Engineer: A phenylalanine in a target loop, with a pair of lysines just along the chain, marks this site on a class IV adenylate cyclase from Acidobacteriota. The binder is an 85-residue helical minibinder.

Target: MEKRIHMEVEVKVPISDPEEIKKRILKEGGTLKREKHFESNFLYDFSDRSFSAQGCLLRVRELPEGALLTFKGKVLQHEKFKTRPEAETLCQDKQGIKNILHSIGLKVYFRYEKYREEYTLCNALVCIDELPFGFFMEIEGNEDDIEKVTDILALDRNSFSKKSYAAIYAEICRQAGKPFTDILFDPEK

Starting binder: SEEEEIAFARLLERFEELLERRRERRRRRRRRRRRGGGGSSFFAALDDDDDDEELDEMLIVLLHEAKTNPTEFDVQEKLLDKLQQ

Structure prediction before any mutation:
Amino acid sequence: MEKRIHMEVEVKVPISDPEEIKKRILKEGGTLKREKHFESNFLYDFSDRSFSAQGCLLRVRELPEGALLTFKGKVLQHEKFKTRPEAETLCQDKQGIKNILHSIGLKVYFRYEKYREEYTLCNALVCIDELPFGFFMEIEGNEDDIEKVTDILALDRNSFSKKSYAAIYAEICRQAGKPFTDILFDPEK
Amino acid sequence: SEEEEIAFARLLERFEELLERRRERRRRRRRRRRRGGGGSSFFAALDDDDDDEELDEMLIVLLHEAKTNPTEFDVQEKLLDKLQQ
Repeated sequence: MEKRIHMEVEVKVPISDPEEIKKRILKEGGTLKREKHFESNFLYDFSDRSFSAQGCLLRVRELPEGALLTFKGKVLQHEKFKTRPEAETLCQDKQGIKNILHSIGLKVYFRYEKYREEYTLCNALVCIDELPFGFFMEIEGNEDDIEKVTDILALDRNSFSKKSYAAIYAEICRQAGKPFTDILFDPEK
Repeated sequence: SEEEEIAFARLLERFEELLERRRERRRRRRRRRRRGGGGSSFFAALDDDDDDEELDEMLIVLLHEAKTNPTEFDVQEKLLDKLQQ
């Protein structure tokens, strides 16, 4: 199981025109890293929520190429940094892995979906994300590289946030007077 | 059910522990910033505690469990208020 040291920064900014921002990314020398794809995420736990209670997470992420199974263990605090045991593998049989997890007593307790398109710009990972509640740009890298992306794309620094999409969505739901629930696109039609 | 209530109470206790650890980190960071002075980049000034994976993951599970409660808005709102404190 791999320990991960969190040394990179991740920020999010809401965007109103994803096609315009993609053009700017390309114009400024960004390169497409991964085409727009759908991600469907399933969080699993036992009925007694023992994984969550221990600070663990188990996720199946459905991708075009298969189902990415991810386990994250309890966060380990050190004086200057955090580490977290992580294991991840791609399973070709999406239904098979879900059947296995169900057979051993695991159940889905939360779902979230998004579309993601990935670019590299200024050595940072720049993602254009489409969520059921809006479009966002996610920038991940060291602080200097993120500052370069911000300047080159003329982003509004006041709109930046380190909050997760779940936290953002929960506040949107509260403001609208609606309960927080799964983050899913309308299946309509 | 009684099992769901016991699980919720246990998760809520863990959530409170994570919040207390975040409050302690924030107090230590404020003390260091007052001594060190300014001059950092904008991104270094953003609250790193918003990027707390443990809190995010616990929040999701608690918000989900709260929706099975007849007063789900009240419980979810209280959880979000605690997170913002």

Analyst: All structures and outcomes here are computed, so they describe predicted binding and nothing measured. Each mutant of the binder is compared with the baseline, the best design so far.

Engineer: What does Leu11His do in helix 1?

Analyst: It comes out behind in the prediction. Leucine rests against target Arg49, Ser52 and Ala53, while the mutant has no reliable binding pose. A polar ring probably fits this patch less well.

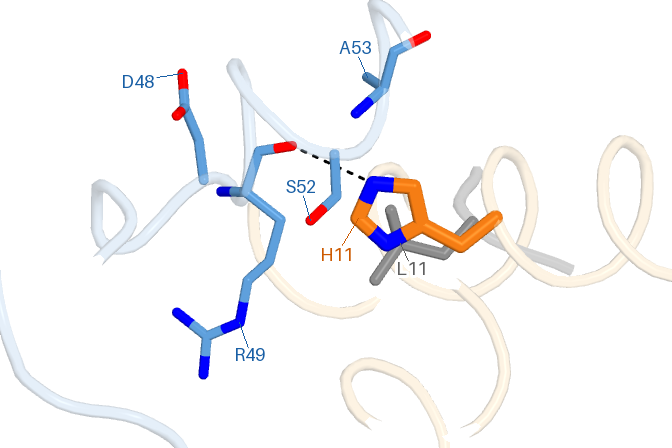
Leu11His near target Arg49, Ser52 and Ala53, with the old side chain gray, the new one orange and target residues blue. Throughout, dashed lines are the polar contacts of just the one model drawn; the text goes by what most predictions agree on, which may be fewer bonds.

Engineer: And Ala45Gln in helix 2 with Leu83Tyr in helix 4?

Analyst: The pair is computed to be favorable and becomes the baseline. Neither original residue touches the target consistently, nor does Gln45, but Tyr83 reaches target Ala167. Binder Asp47 and Asp49 also pick up target Lys162. The larger ring may add buried surface, though its share isn't isolated.

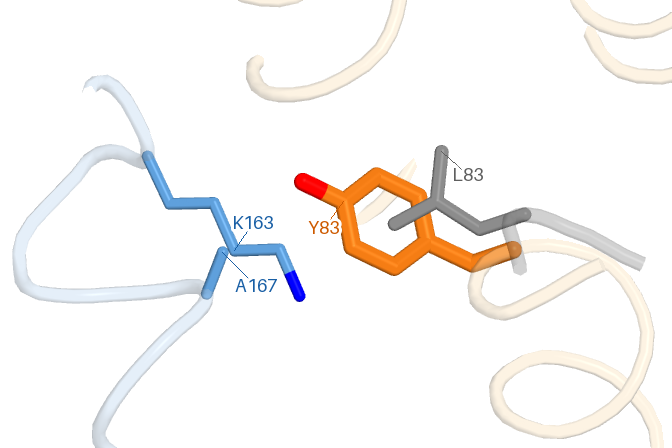
Leu83Tyr beside target Lys163 and Ala167.

Engineer: How about Arg14Thr, Phe43Lys, Asp49Glu and Asp51Glu?

Analyst: That mutant falls far behind in the prediction, with no dependable pose. Phe43, in helix 2, normally lies against target Val11, Glu143, Ile146, Glu147 and Phe160, and burying a charge there could be costly. But Asp51's salt bridge to target Lys82 and the other original contacts are also at stake.

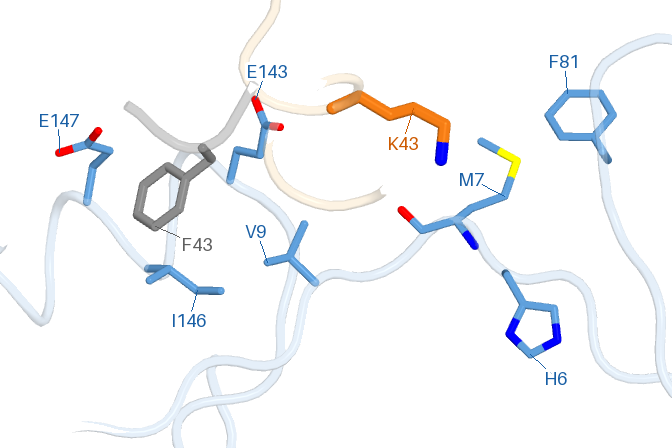
Phe43Lys laid onto the baseline pose, near target Glu143, Ile146 and Glu147.

Engineer: What about Ala7Arg in helix 1?

Analyst: It is computed to be strongly unfavorable. Alanine only grazes target Asp48, and with arginine no convincing complex forms. Crowding or repulsion from target Arg49 is possible, but the contacts don't explain it.

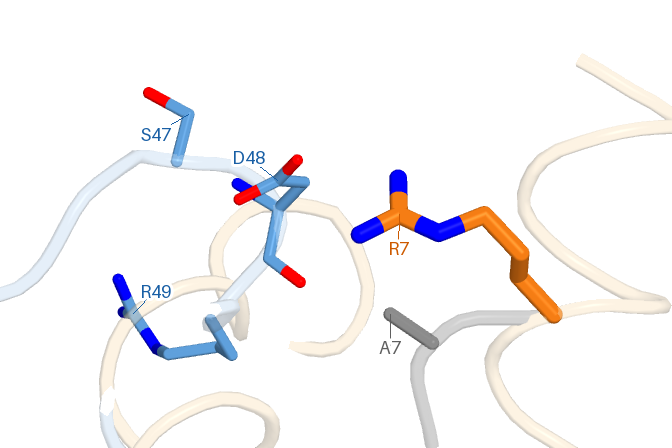
Ala7Arg laid onto the baseline pose, near target Asp48 and Arg49.

Engineer: Suppose Ala7Arg comes with Glu54Tyr in helix 3?

Analyst: The pair comes out far behind in the prediction, again without a trustworthy pose. Glu54 ordinarily leans on target Val75. Since Ala7Arg does as much alone, this says little about tyrosine.

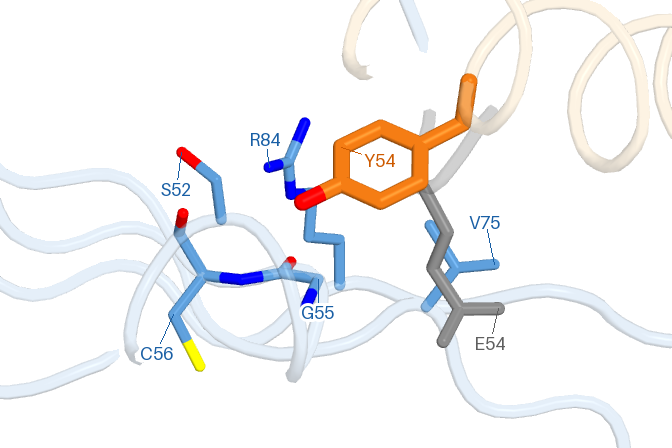
Glu54Tyr near target Gly55, Val75 and Arg84.

Engineer: And Phe43Gln alone?

Analyst: That is computed to be highly unfavorable, and the binder finds no settled position. Glutamine is uncharged, so the likely problem is losing a large nonpolar surface against target Val11, Ile146 and Phe160.

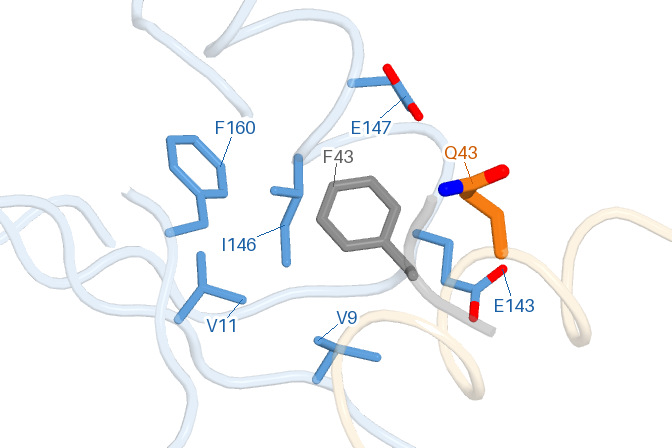
Phe43Gln laid onto the baseline pose, near target Val11, Ile146 and Phe160.

Engineer: What happens with Ile60Val and His64Lys in helix 3?

Analyst: The prediction puts them far behind. Ile60 sits against target Phe110 and Ala166, while His64 touches target Tyr109 and hydrogen-bonds to its backbone. The pose shifts, and neither replacement holds a contact. Lost bulk, the lost ring or both could be responsible.

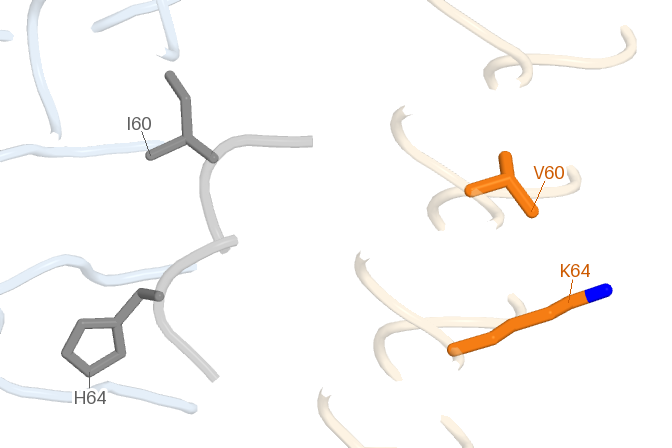
Ile60Val and His64Lys, with the old binder laid onto the new pose and no target residue close enough to draw.

Engineer: How do Asp50Asn, Ile60Phe, Leu80Val and Tyr83Phe fare?

Analyst: They are computed to be very unfavorable. Asn50 loses aspartate's salt bridge to target Lys162. Phe60 trades target Phe110 for Leu43, Tyr109 and Phe180, keeping Ala166, while Val80 and Phe83 retain their partners. Wider contact needn't mean better fit, although no one mutation can be blamed.

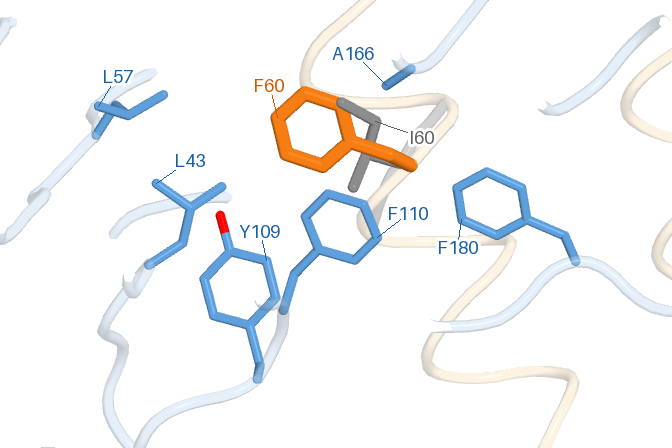
Ile60Phe among target Leu43, Tyr109, Phe110, Ala166 and Phe180.

Engineer: And Leu11Phe with Gln84Asn?

Analyst: This mutant comes out behind in the prediction. Phe11 keeps leucine's partners. In helix 4, the shorter Asn84 still hydrogen-bonds to target Glu171 but no longer to Lys163. Binder Asp47 and Asp49 also let go of target Lys162, so weaker polar contacts may contribute.

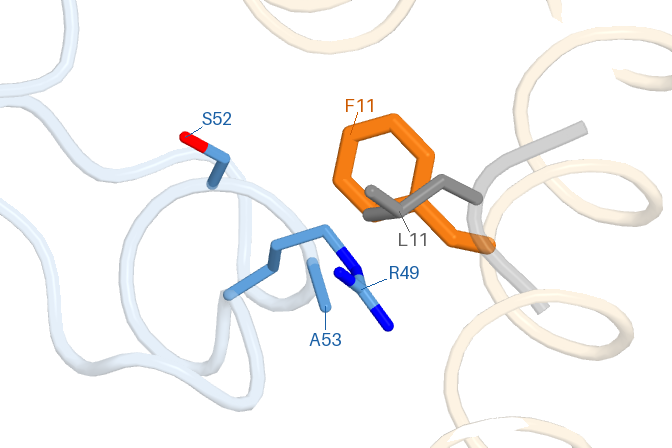
Leu11Phe against target Arg49, Ser52 and Ala53.

Engineer: What of Arg34Ala, Asp50Pro, Glu57Asp and Gln84Leu?

Analyst: The combination is computed to be unfavorable. Position 34 stays off the interface. Pro50 gives up target Lys162, and Asp57 keeps the salt bridge to target Arg84 but loses target Leu57. Leu84 touches target Glu171 without glutamine's hydrogen bonds. Any of these losses could matter.

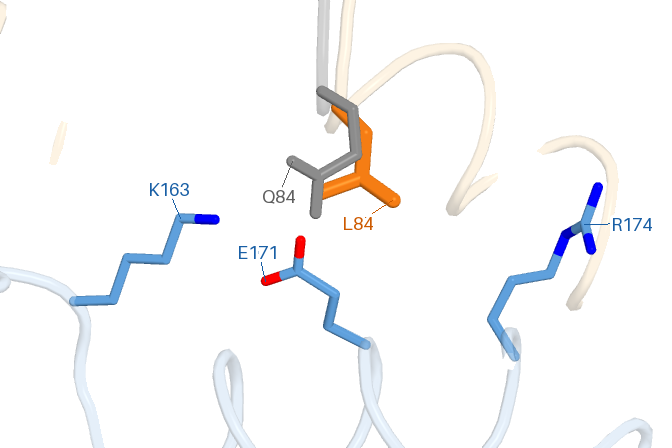
Gln84Leu near target Lys163, Glu171 and Arg174.

Engineer: How about Asp49Gln in the loop and Asp56Leu in helix 3?

Analyst: They land far behind in the prediction, with no credible pose. Asp49 touches target Lys162, and Asp56 hydrogen-bonds to both the backbone and side chain of target Ser164. Leucine's side chain cannot make those bonds, a plausible but unisolated cause.

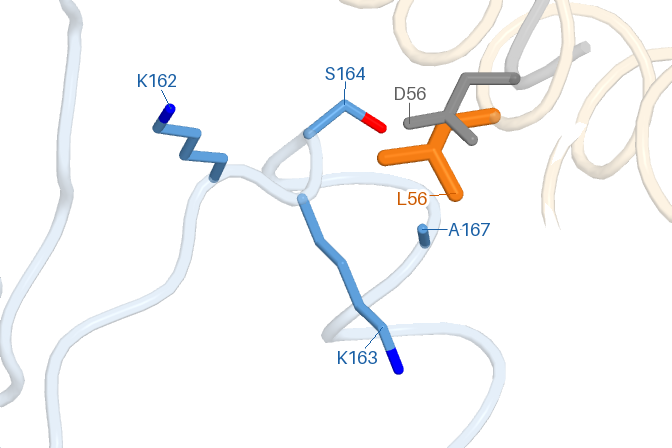
Asp56Leu laid onto the baseline pose, near target Lys163, Ser164 and Ala167.

Engineer: And Leu46Met in helix 2 with Glu54Gln?

Analyst: The pair is computed to be strongly unfavorable, leaving the pose uncertain. Leu46 lies against target Lys162 and bonds to it through its backbone, while Glu54 touches target Val75. The contacts don't explain why such mild mutations cost so much.

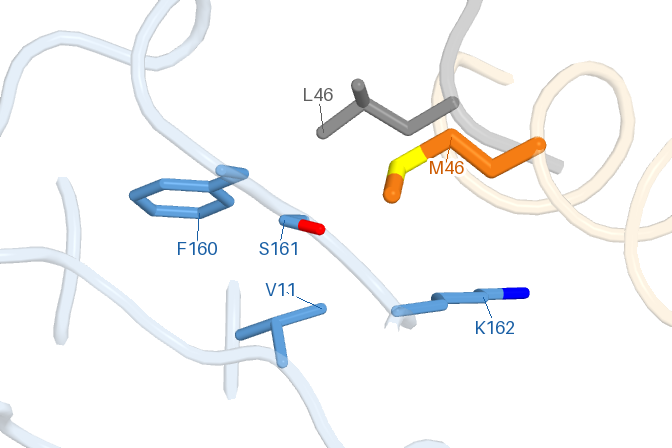
Leu46Met near target Val11, Phe160 and Lys162.

Engineer: What about Leu11Ala, Asp56Pro, Gln76Lys and Gln84Pro?

Analyst: That mutant comes out far behind in the prediction and has no reliable placement. It shrinks position 11 and replaces residues that hydrogen-bond to target Ser164, Phe180, Lys163 and Glu171. Proline may also distort helix 3, so there are several suspects.

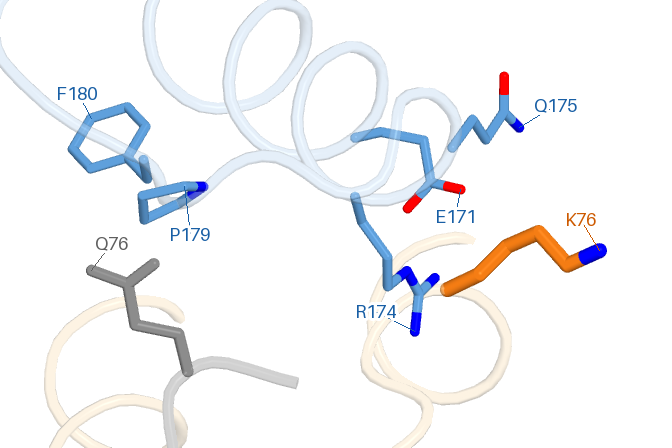
Gln76Lys laid onto the baseline pose, near target Arg174, Pro179 and Phe180.

Engineer: What does Glu54Tyr do by itself?

Analyst: It is computed to be highly unfavorable. Tyrosine meets target Gly55 instead of Val75, and binder Asp47 and Asp49 lose target Lys162. As glutamine also appears in a poor mutant, the negative charge may matter, though Glu54 shows no salt bridge.

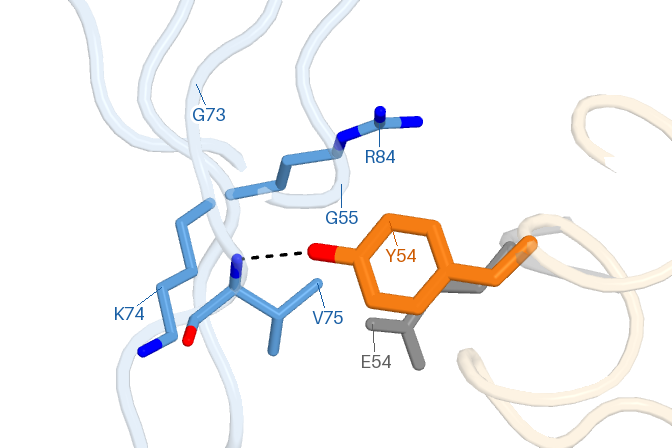
Glu54Tyr near target Gly55, Val75 and Arg84.

Engineer: And Leu46Tyr, Asp47Arg, Asp50Pro and Phe73Leu?

Analyst: They come out ahead in the prediction, and all carry into the new baseline. Tyr46 extends beyond target Lys162 to Val11, Phe160 and Ser161. In the loop, Asp47 bridges to Lys162 but sits near the like-charged target Glu143; Arg47 pairs with that glutamate and holds Lys162 through its backbone. Pro50 leaves Lys162 for target Val75 and Lys82, and Leu73 meets target Lys178 and Pro179, where phenylalanine has no lasting contact. Better packing and charge matching are plausible reasons, but credit stays shared, especially as Asp50Pro also appears in an unfavorable mutant.

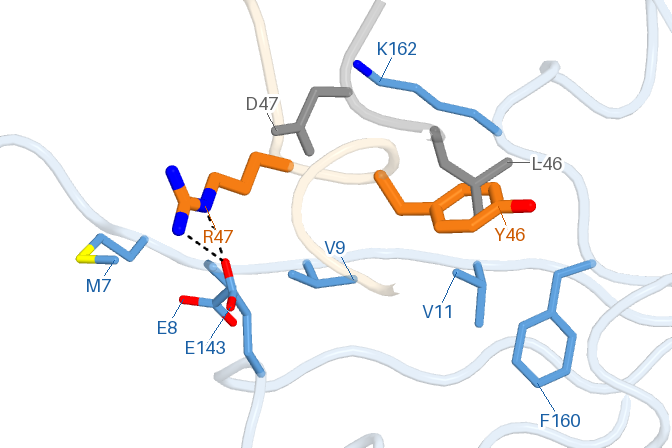
Leu46Tyr and Asp47Arg near target Val11, Glu143, Phe160 and Lys162.

Engineer: What about Glu53Asp in helix 3?

Analyst: It is computed to be favorable and joins the baseline. Glutamate forms salt bridges with target Lys72 and Arg84 but also approaches target Glu86. The shorter aspartate merely brushes Arg84. Relief of repulsion may outweigh the lost bridges, though the contacts alone don't settle it.

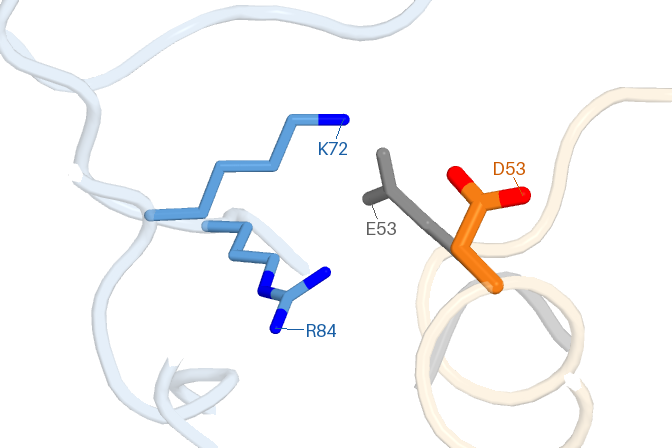
Glu53Asp beside target Lys72 and Arg84.

Engineer: How do Leu11Met, Arg25Lys, Phe43Leu and Glu72Asn fare?

Analyst: The prediction places them behind. Met11 keeps leucine's partners, Lys25 avoids arginine's approach to target Lys82, and position 72 remains marginal. Leu43 retains target Ile146 and Phe160 but misses Thr150 and Arg157, which Phe43 reaches in this baseline. A smaller hydrophobe may underfill the site, though that isn't isolated.

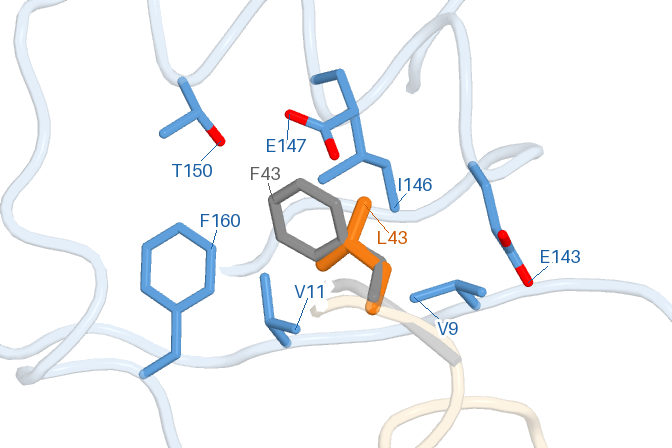
Phe43Leu among target Ile146, Glu147, Thr150 and Phe160.

Engineer: And Arg47Phe, Pro50Gly, Glu57Gln and Leu59Ile?

Analyst: The set is computed to be very unfavorable. Phe47 touches target Val9 but forfeits the Glu143 salt bridge, and Gly50 scarcely reaches proline's partners. Gln57 has only a hydrogen bond to target Arg84 in place of a salt bridge, while Ile59 loses target Ala167. These losses probably add up.

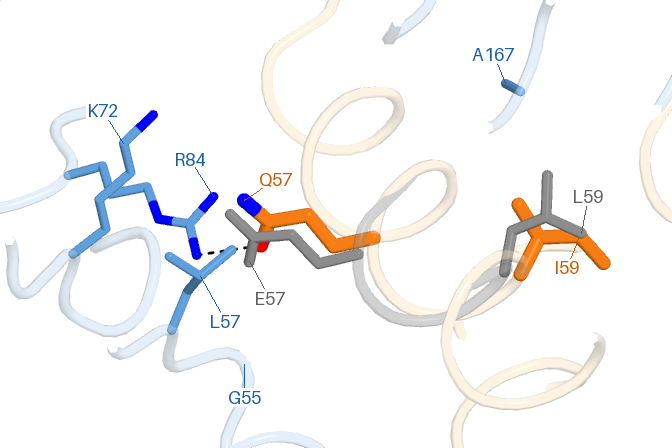
Glu57Gln and Leu59Ile near target Leu57, Arg84 and Ala167.

Engineer: Which design is best overall?

Analyst: The one carrying Ala45Gln, Leu46Tyr, Asp47Arg, Asp50Pro, Glu53Asp, Phe73Leu and Leu83Tyr. It comes out far ahead of the start in the prediction, with a confidently modelled interface.

Final binder: SEEEEIAFARLLERFEELLERRRERRRRRRRRRRRGGGGSSFFAQYRDDPDDDELDEMLIVLLHEAKTNPTELDVQEKLLDKYQQ

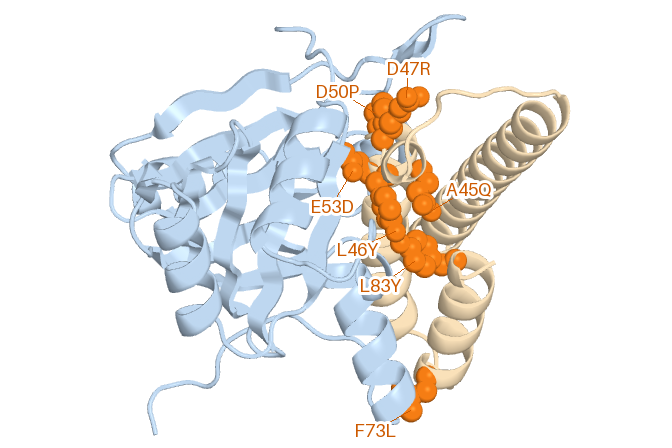
The final complex, with the target pale blue, the binder pale orange and side chains that differ from the start as orange spheres.

Engineer: So what does this target want from a binder?

Analyst: The predictions favor aromatic side chains at binder positions 43 and 46, around target Phe160, with Phe43 the best supported. They favor leucine at 11 against target Ser52 and Ala53, isoleucine at 60 against Phe110, histidine at 64 against Tyr109 and tyrosine at 83 against Ala167.

Around that packing, the favored design matches charges and hydrogen bonds: binder Arg47 to target Glu143, Asp51 to Lys82, Glu57 to Arg84, Asp56 to Ser164 and Gln84 to Lys163. Many of these preferences rest on combined mutations. The single mutants give the firmest guidance: prefer aspartate to glutamate at 53, and avoid glutamine at 43, histidine at 11, arginine at 7 and tyrosine at 54.